# Side-chain replacements in a nanobody designed against RaiA

The target is ribosome-associated translation inhibitor RaiA from Aquirufa.

Target sequence: MKVQVHAIHFTADRKLVESIQEKLNKLDTFYDRITGGEVFLKVAKSLGKVKEKMLEIKITVPGAVLFVKETAKSFEEALDLALNAIAEQIKRFKSKNNSVKALRAEDLESEEF

Starting nanobody, with residues numbered sequentially along the chain: QVQLQESGGGLVQAGGSLRLSCAASGTDLEIFDLGWYRQAPGKEREFVATIKSDGSTNYADSVKGRFTISRDNAKNTVYLQMNSLKPEDTAVYYCAVKRIFTSSWRSGNVYWGQGTQVTVSS

The predicted pose of the binder on its target:
């Protein structure tokens, strides 16, 4: 899928951007009706603490937009968490669509007879 | 909470077959990569087979051609068909699951079953 990556107030490393694209392409093999994706990267500073990394994903599918936000100590970890959460949302979305499609296919076959 | 229960282990003669099952509760396995690992007495736990959410499989060299991993998402279960068993296959077999984007089977985000004993006599 085409992926737009937005780093907010910093410049994302090229390897990170490439990893985001590769992993979102893996999401295509899980669900082939994804039409687009946007990823937003943010750094959260905490007083006296290790910086936290925030990652948001918007995934466009037929009839819906799926959205997750995850925070971790690295963008790579946040990406994995976010993609796992998106996979769960897609699973629920596929179950609804598959049930509707299976029912309609049976109805059409019965009517043609 | 994810819970895994293995079954189908036992005692079998060399050349025989067993089918291990691992039933999951507390989650839906469709969004997971699934695997089997084994541990013989006095050895480290070792990889046996994995099956990804897309159905692609990977096997340890020592079991290729003899073992087949499969999944049944409707029954929330992963299987290991073990054919042409050898005494060196004797071990406790563990089922393992990780979310499809978790990068490592050694991560704290991998869930493990309790194990089932497989004993292959000569």
């Amino acid at each position: 899928m085409k992926v737009q990556v937005h780093a907010i107030h910093f410049t994302a490393d090229r390897k990170l951007v490439e990893s985001i694209q590769e992993k979102l392409n893996k999401l295509d093999t899980f669900y082939d009706r994804i039409t687009g994706g946007e990823v937003f990267l943010k750094v959260a500073k905490s007083l006296g603490k290790v910086k936290e990394k925030m990652l948001e994903i918007k995934i466009t599918v037929p009839g819906a937009v799926l959205f997750v936000k995850e925070t971790a100590k690295s963008f790579e970890e946040a990406l994995d968490l976010a993609l796992n959460a998106i996979a769960e949302q897609i699973k629920r979305f596929k179950s609804k669509n598959n049930s509707v499609k299976a029912l309609r296919a049976e109805d059409l076959e019965s009517e043609e007879f | 909470q994810v819970q895994l229960q293995e079954s189908g282990g036992g005692l079998v003669q060399a050349g025989g077959s067993l089918r291990l099952s691992c039933a999951a509760s507390g989650t839906d396995l469709e969004i997971f990569d699934l695997g089997w690992y084994r541990q013989a007495p006095g050895k480290e736990r070792e990889f046996v087979a994995t099956i990804k959410s897309d159905g692609s499989t990977n096997y340890a060299d020592s079991v290729k051609g003899r073992f087949t991993i499969s999944r049944d998402n409707a029954k929330n279960t992963v299987y290991l068909q073990m054919n042409s068993l050898k005494p060196e296959d004797t071990a406790v077999y563990y089922c393992a699951v990780k979310r499809i984007f978790t990068s490592s089977w050694r991560s704290g985000n991998v869930y493990w079953g309790q194990g089932t004993q497989v004993t292959v006599s000569s």

All structures and outcomes here are computed by a structure prediction model rather than measured, and real binding may differ.

## Round 1: I31L

The I31L replacement in CDR1 is computed to be favorable. Ile31 rests against target Phe30, Glu88 and Lys91, and leucine keeps these neighbors while also reaching Ala87. Moving the branch point away from the backbone probably lets an equally large hydrophobic group fit better. Elsewhere, binder Ser103 gains a hydrogen bond to target Asp80, and binder Glu30 loses its salt bridge to target Lys94. This variant becomes the current lead.

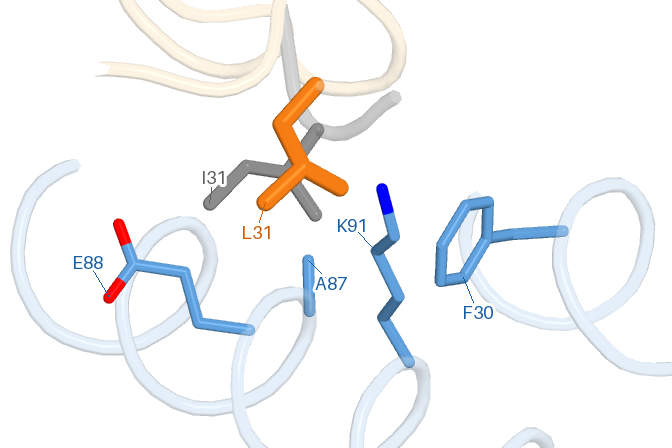
I31L, with the old side chain in gray, the new one in orange, and target Phe30, Ala87, Glu88 and Lys91 in blue. These views use one predicted model apiece and draw its polar contacts as dashes; only those that persist from model to model count as bonds in the text.

## Round 2: F101W

In CDR3, F101W is computed to be strongly unfavorable. Phe101 lies against target Lys26, Leu27, Leu83 and Asn84, and its backbone forms a hydrogen bond with Asn84. With tryptophan, the nanobody can no longer be placed reliably on the target. The larger double ring may not suit the space between these helical residues, and the current lead keeps phenylalanine.

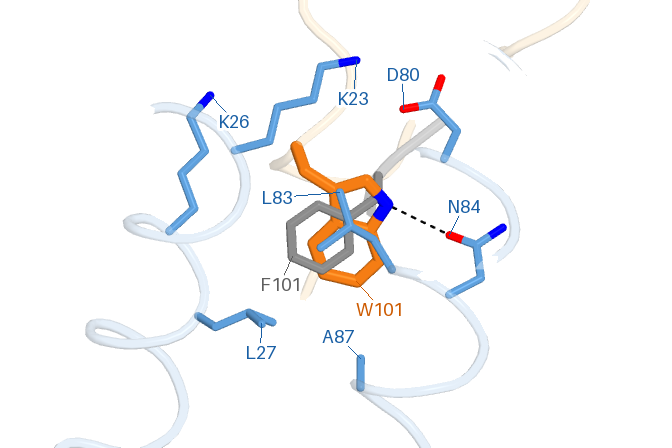
F101W among target Lys26, Leu27, Leu83 and Asn84.

## Round 3: R99S

R99S, also in CDR3, is computed to be highly unfavorable and is discarded. In the current lead, Arg99 touches target Asn84 and forms a salt bridge with Glu88. Serine has neither the charge nor the long hydrocarbon stem, and either loss could contribute. The modelled complex is too uncertain to distinguish between them.

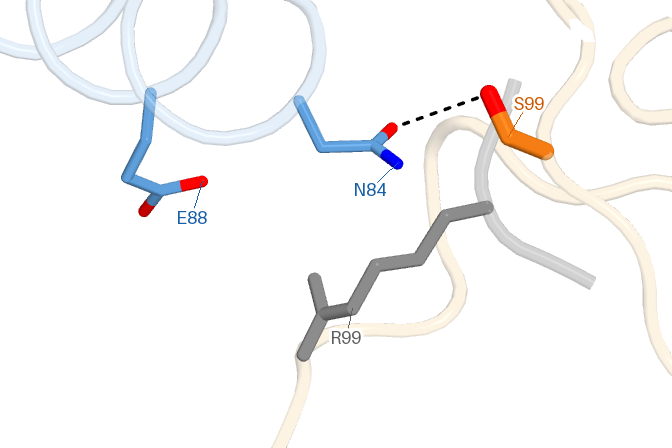
R99S beside target Asn84 and Glu88.

## Round 4: F101L

The computed effect of F101L is strongly unfavorable, so the current lead stands. Leucine preserves hydrophobic character next to target Leu27 and Leu83 but gives up the broad, flat ring of Phe101. No dependable binding arrangement emerges, which suggests that hydrophobicity alone is insufficient here.

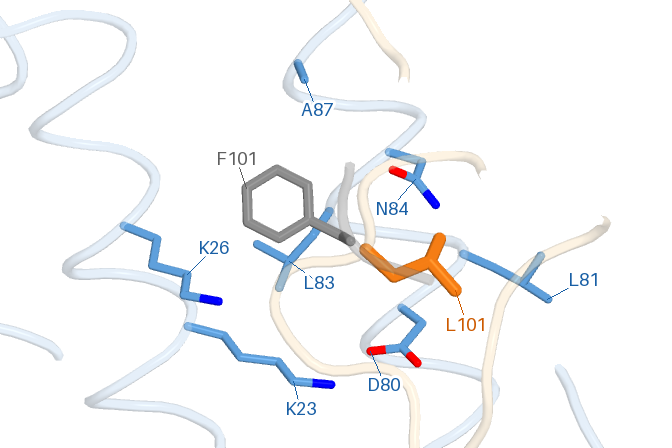
F101L overlaid on the earlier design's pose, near target Lys26, Leu83 and Asn84.

## Round 5: D28Q

D28Q in CDR1 is computed to be essentially neutral and is not carried forward. Asp28 lies against target Lys91 and forms a salt bridge with it, whereas the uncharged glutamine only grazes that lysine. The salt bridge therefore seems dispensable, perhaps because water competes effectively for both charges.

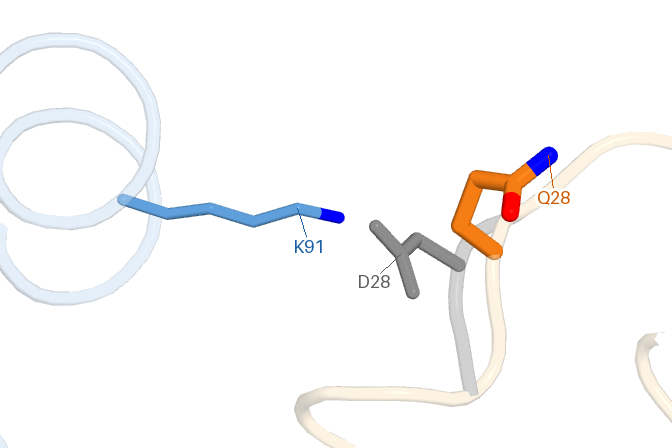
D28Q next to target Lys91.

## Round 6: L31W

Introducing L31W is computed to be very unfavorable. Leu31 fits among target Phe30, Ala87, Glu88 and Lys91, but the tryptophan variant has no well-defined position on the target. A rigid indole is probably too bulky for a site that accommodates leucine and isoleucine. Leu31 is retained.

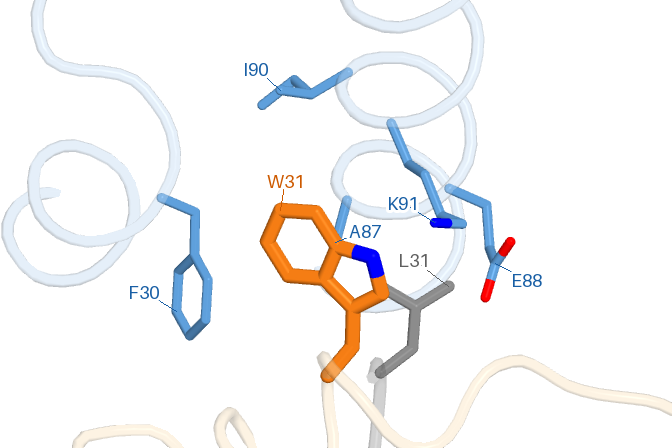
L31W among target Phe30, Ala87, Glu88 and Lys91.

## Round 7: L31K

L31K is likewise computed to be strongly unfavorable, leaving the current lead unchanged. Lysine would bring a positive charge to the nonpolar surface of target Phe30 and Ala87 that leucine covers, close to the like-charged Lys91. Nearby Glu88 apparently offers too little compensation, although the docking is too doubtful to show where the amine goes.

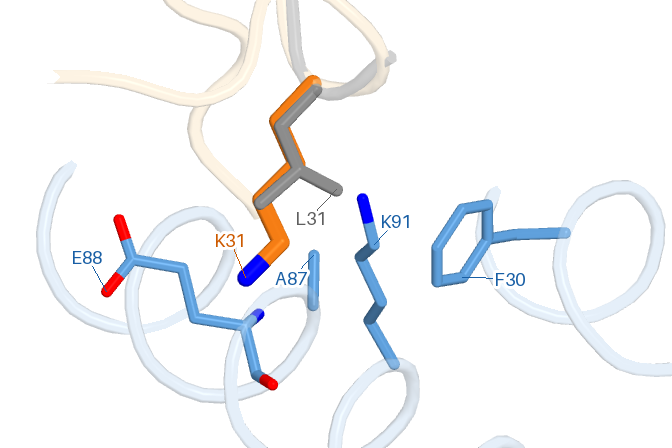
L31K superimposed on the earlier design's pose, with target Phe30, Ala87, Glu88 and Lys91.

## Round 8: E30Y

For E30Y in CDR1, the computed outcome is highly unfavorable, and the replacement is dropped. Binder Glu30 forms a salt bridge with target Lys91, and with tyrosine the model finds no convincing complex. Unlike the charge at position 28, this one may be needed near the target's lysines, although the bulk of the ring could also be responsible.

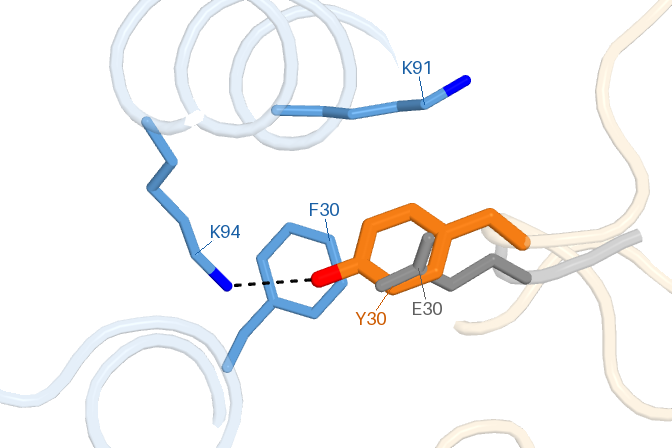
E30Y near target Phe30, Lys91 and Lys94.

## Round 9: F101R

F101R is computed to be strongly unfavorable and is set aside. It exchanges the nonpolar ring against target Leu27 and Leu83 for a flexible, positively charged side chain. The nanobody's placement becomes uncertain, plausibly because arginine is costly to bury and would be repelled by target Lys26.

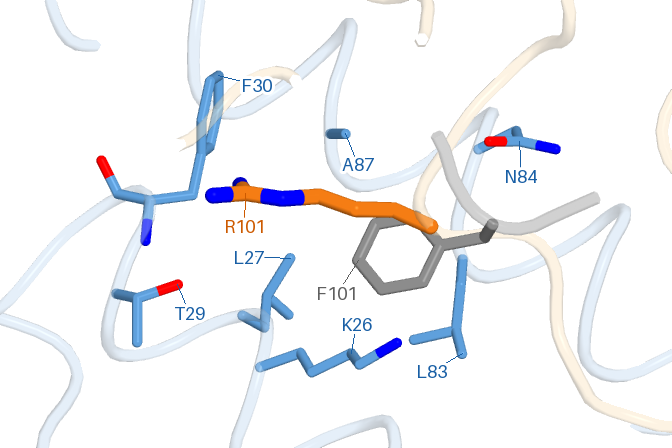
F101R laid over the earlier design's pose, with target Lys26, Leu27, Leu83 and Asn84.

## Round 10: F101T

With F101T, the change is again computed to be very unfavorable, and Phe101 stays. Threonine is small and partly polar, so it is unlikely to span the surface from target Lys26 and Leu27 to Leu83 and Asn84. It could in principle keep the backbone hydrogen bond to Asn84, but no trustworthy interface is predicted.

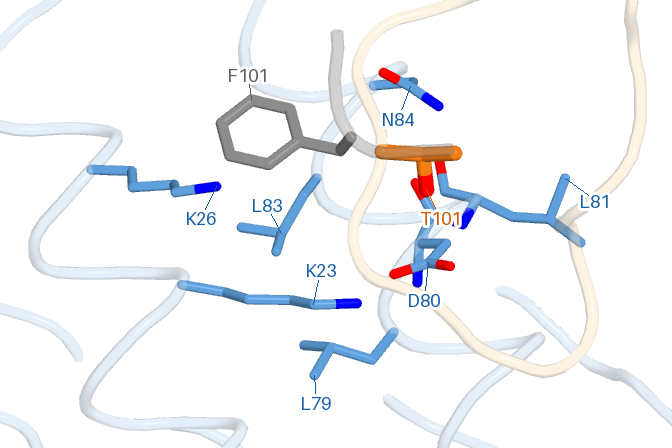
F101T overlaid on the earlier design's pose, near target Lys26, Leu83 and Asn84.

## Round 11: R99P

R99P is computed to be unfavorable, though less so than R99S, and the current lead keeps arginine. Proline preserves the contact with target Asn84 but loses the salt bridge to Glu88. Since serine also lacks that charge, the salt bridge cannot account for the difference between the two variants. Proline's ring may supply enough packing or loop rigidity to limit the loss.

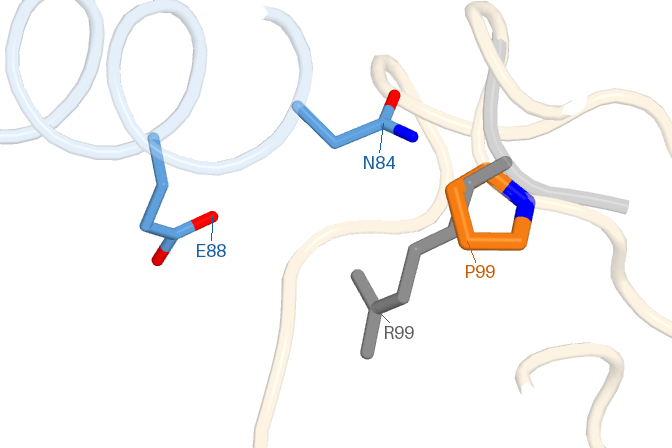
R99P beside target Asn84 and Glu88.

## Round 12: F101Y

The conservative replacement F101Y is computed to be strongly unfavorable and is not adopted. Tyrosine adds only a hydroxyl to the ring that meets target Lys26, Leu27, Leu83 and Asn84, yet the complex can no longer be modelled with confidence. Together with the other variants at this position, this suggests a close-fitting site with little tolerance for extra length or polarity.

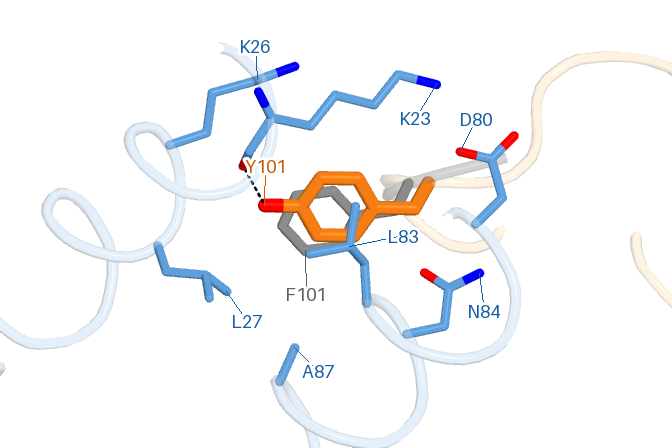
F101Y among target Lys26, Leu27, Leu83 and Asn84.

## Round 13: S103I

S103I in CDR3 is computed to be highly unfavorable, so serine remains. Ser103 forms a hydrogen bond with target Asp80, whereas isoleucine would present a larger, nonpolar group to that carboxylate. No reliable binding mode results. Either the lost hydroxyl or crowding by the branched side chain could be the cause.

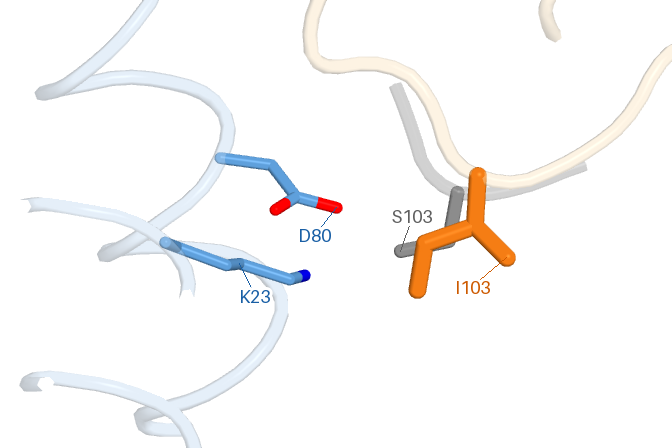
S103I near target Lys23 and Asp80.

## Round 14: L31Y

The computed effect of L31Y is very unfavorable, and the current lead is unaltered. Tyrosine might seem a natural partner for target Phe30, but leucine's contacts with that residue, Ala87, Glu88 and Lys91 give way to an ill-defined complex. As with tryptophan, the likely difficulty is a large ring in a space suited to a compact aliphatic group.

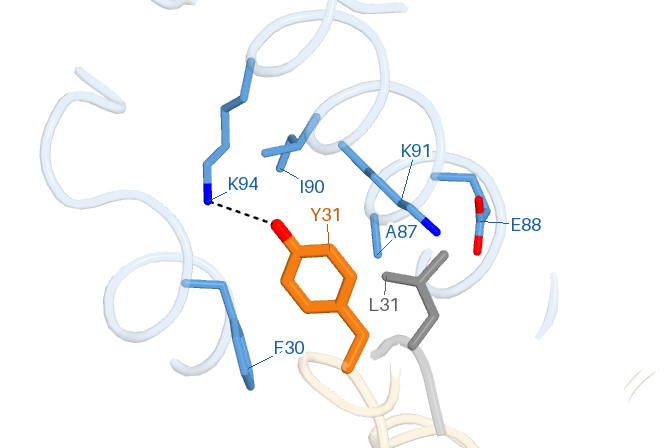
L31Y among target Phe30, Ala87, Glu88 and Lys91.

## Round 15: I100M

I100M in CDR3 is computed to be favorable. In the current lead, Ile100 makes only a glancing contact with target Asn84, whereas methionine settles against target Phe30. Its longer, unbranched side chain probably reaches the ring more easily, and sulfur generally interacts well with aromatic groups. The I31L/I100M variant becomes the current lead.

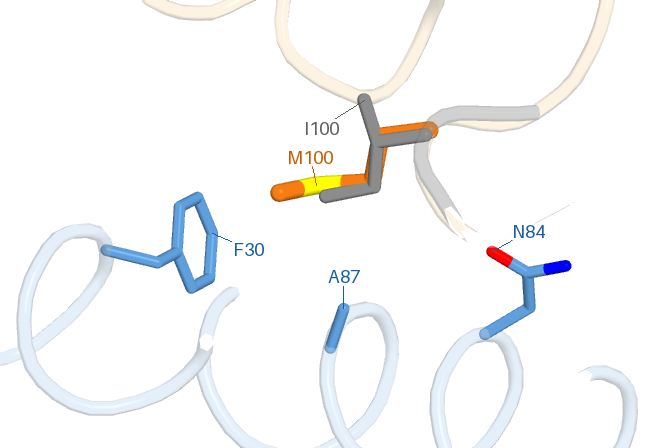
I100M with target Phe30, Asn84 and Ala87.

## Round 16: T102L

In CDR3, T102L is computed to be strongly unfavorable and is rejected. Thr102 forms a hydrogen bond with target Asn84, while the leucine variant cannot be positioned with any certainty. Leucine adds bulk and has no hydroxyl, which probably makes it a poor match for this polar part of the helix.

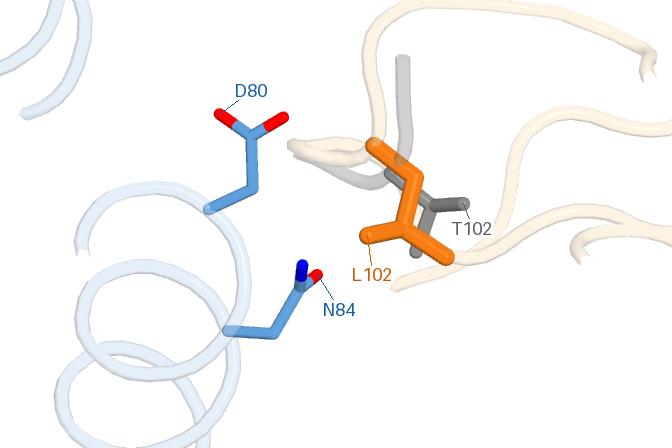
T102L near target Asp80 and Asn84.

## Round 17: D28W

The D28W replacement in CDR1 is computed to be favorable. Tryptophan gives up the salt bridge from Asp28 to target Lys91 but lies against both Lys91 and Arg92. Its broad ring can cover their hydrocarbon stems and may attract their positive charges, which could explain a gain that glutamine does not provide.

The surrounding contacts also shift, so the benefit may not come from the ring alone. Binder Glu30 now touches target Phe30 and regains its salt bridge to Lys94, while binder Leu31 loses contact with Lys91 and Ser103 loses its hydrogen bond to Asp80. Trp28 joins the current lead.

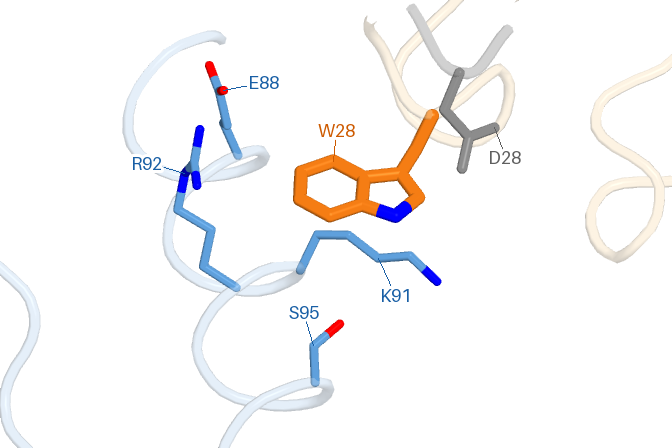
D28W with target Glu88, Lys91, Arg92 and Ser95.

## The resulting design

The best design overall carries D28W/I31L/I100M. Together, these replacements are computed to be strongly favorable relative to the starting nanobody, although the predicted interface is only moderately confident.

Final nanobody: QVQLQESGGGLVQAGGSLRLSCAASGTWLELFDLGWYRQAPGKEREFVATIKSDGSTNYADSVKGRFTISRDNAKNTVYLQMNSLKPEDTAVYYCAVKRMFTSSWRSGNVYWGQGTQVTVSS

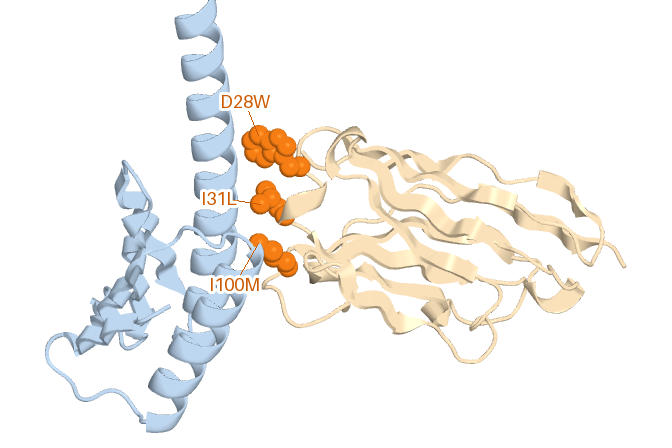
The complete complex, with RaiA in pale blue, the nanobody in pale orange, and side chains that differ from the start as orange spheres.

## What the predictions favor against RaiA

The predictions favor hydrophobic packing on the helical face of RaiA, flanked by specific polar contacts. Binder position 101 favors phenylalanine against target Lys26, Leu27, Leu83 and Asn84, with tryptophan, tyrosine, leucine, arginine and threonine all to be avoided. Target Phe30 is best served by leucine at binder position 31 and methionine at 100, whose backbone also forms a hydrogen bond with target Lys26. Large rings and lysine are disfavored at 31.

Near the target's basic residues, the preferred chemistry depends on position. Tryptophan at binder position 28 suits Lys91 and Arg92, whereas position 30 favors glutamate, paired with Lys91 and Lys94, over tyrosine.

Along the polar stretch of target Asp80, Asn84 and Glu88, the predictions favor keeping binder Arg99, Thr102 and Ser103. The Arg99 salt bridge and the Ser103 hydrogen bond are absent from the final model, so these preferences may reflect size or loop shape as well as pairing. Serine or proline at 99, leucine at 102 and isoleucine at 103 are all predicted to weaken the design.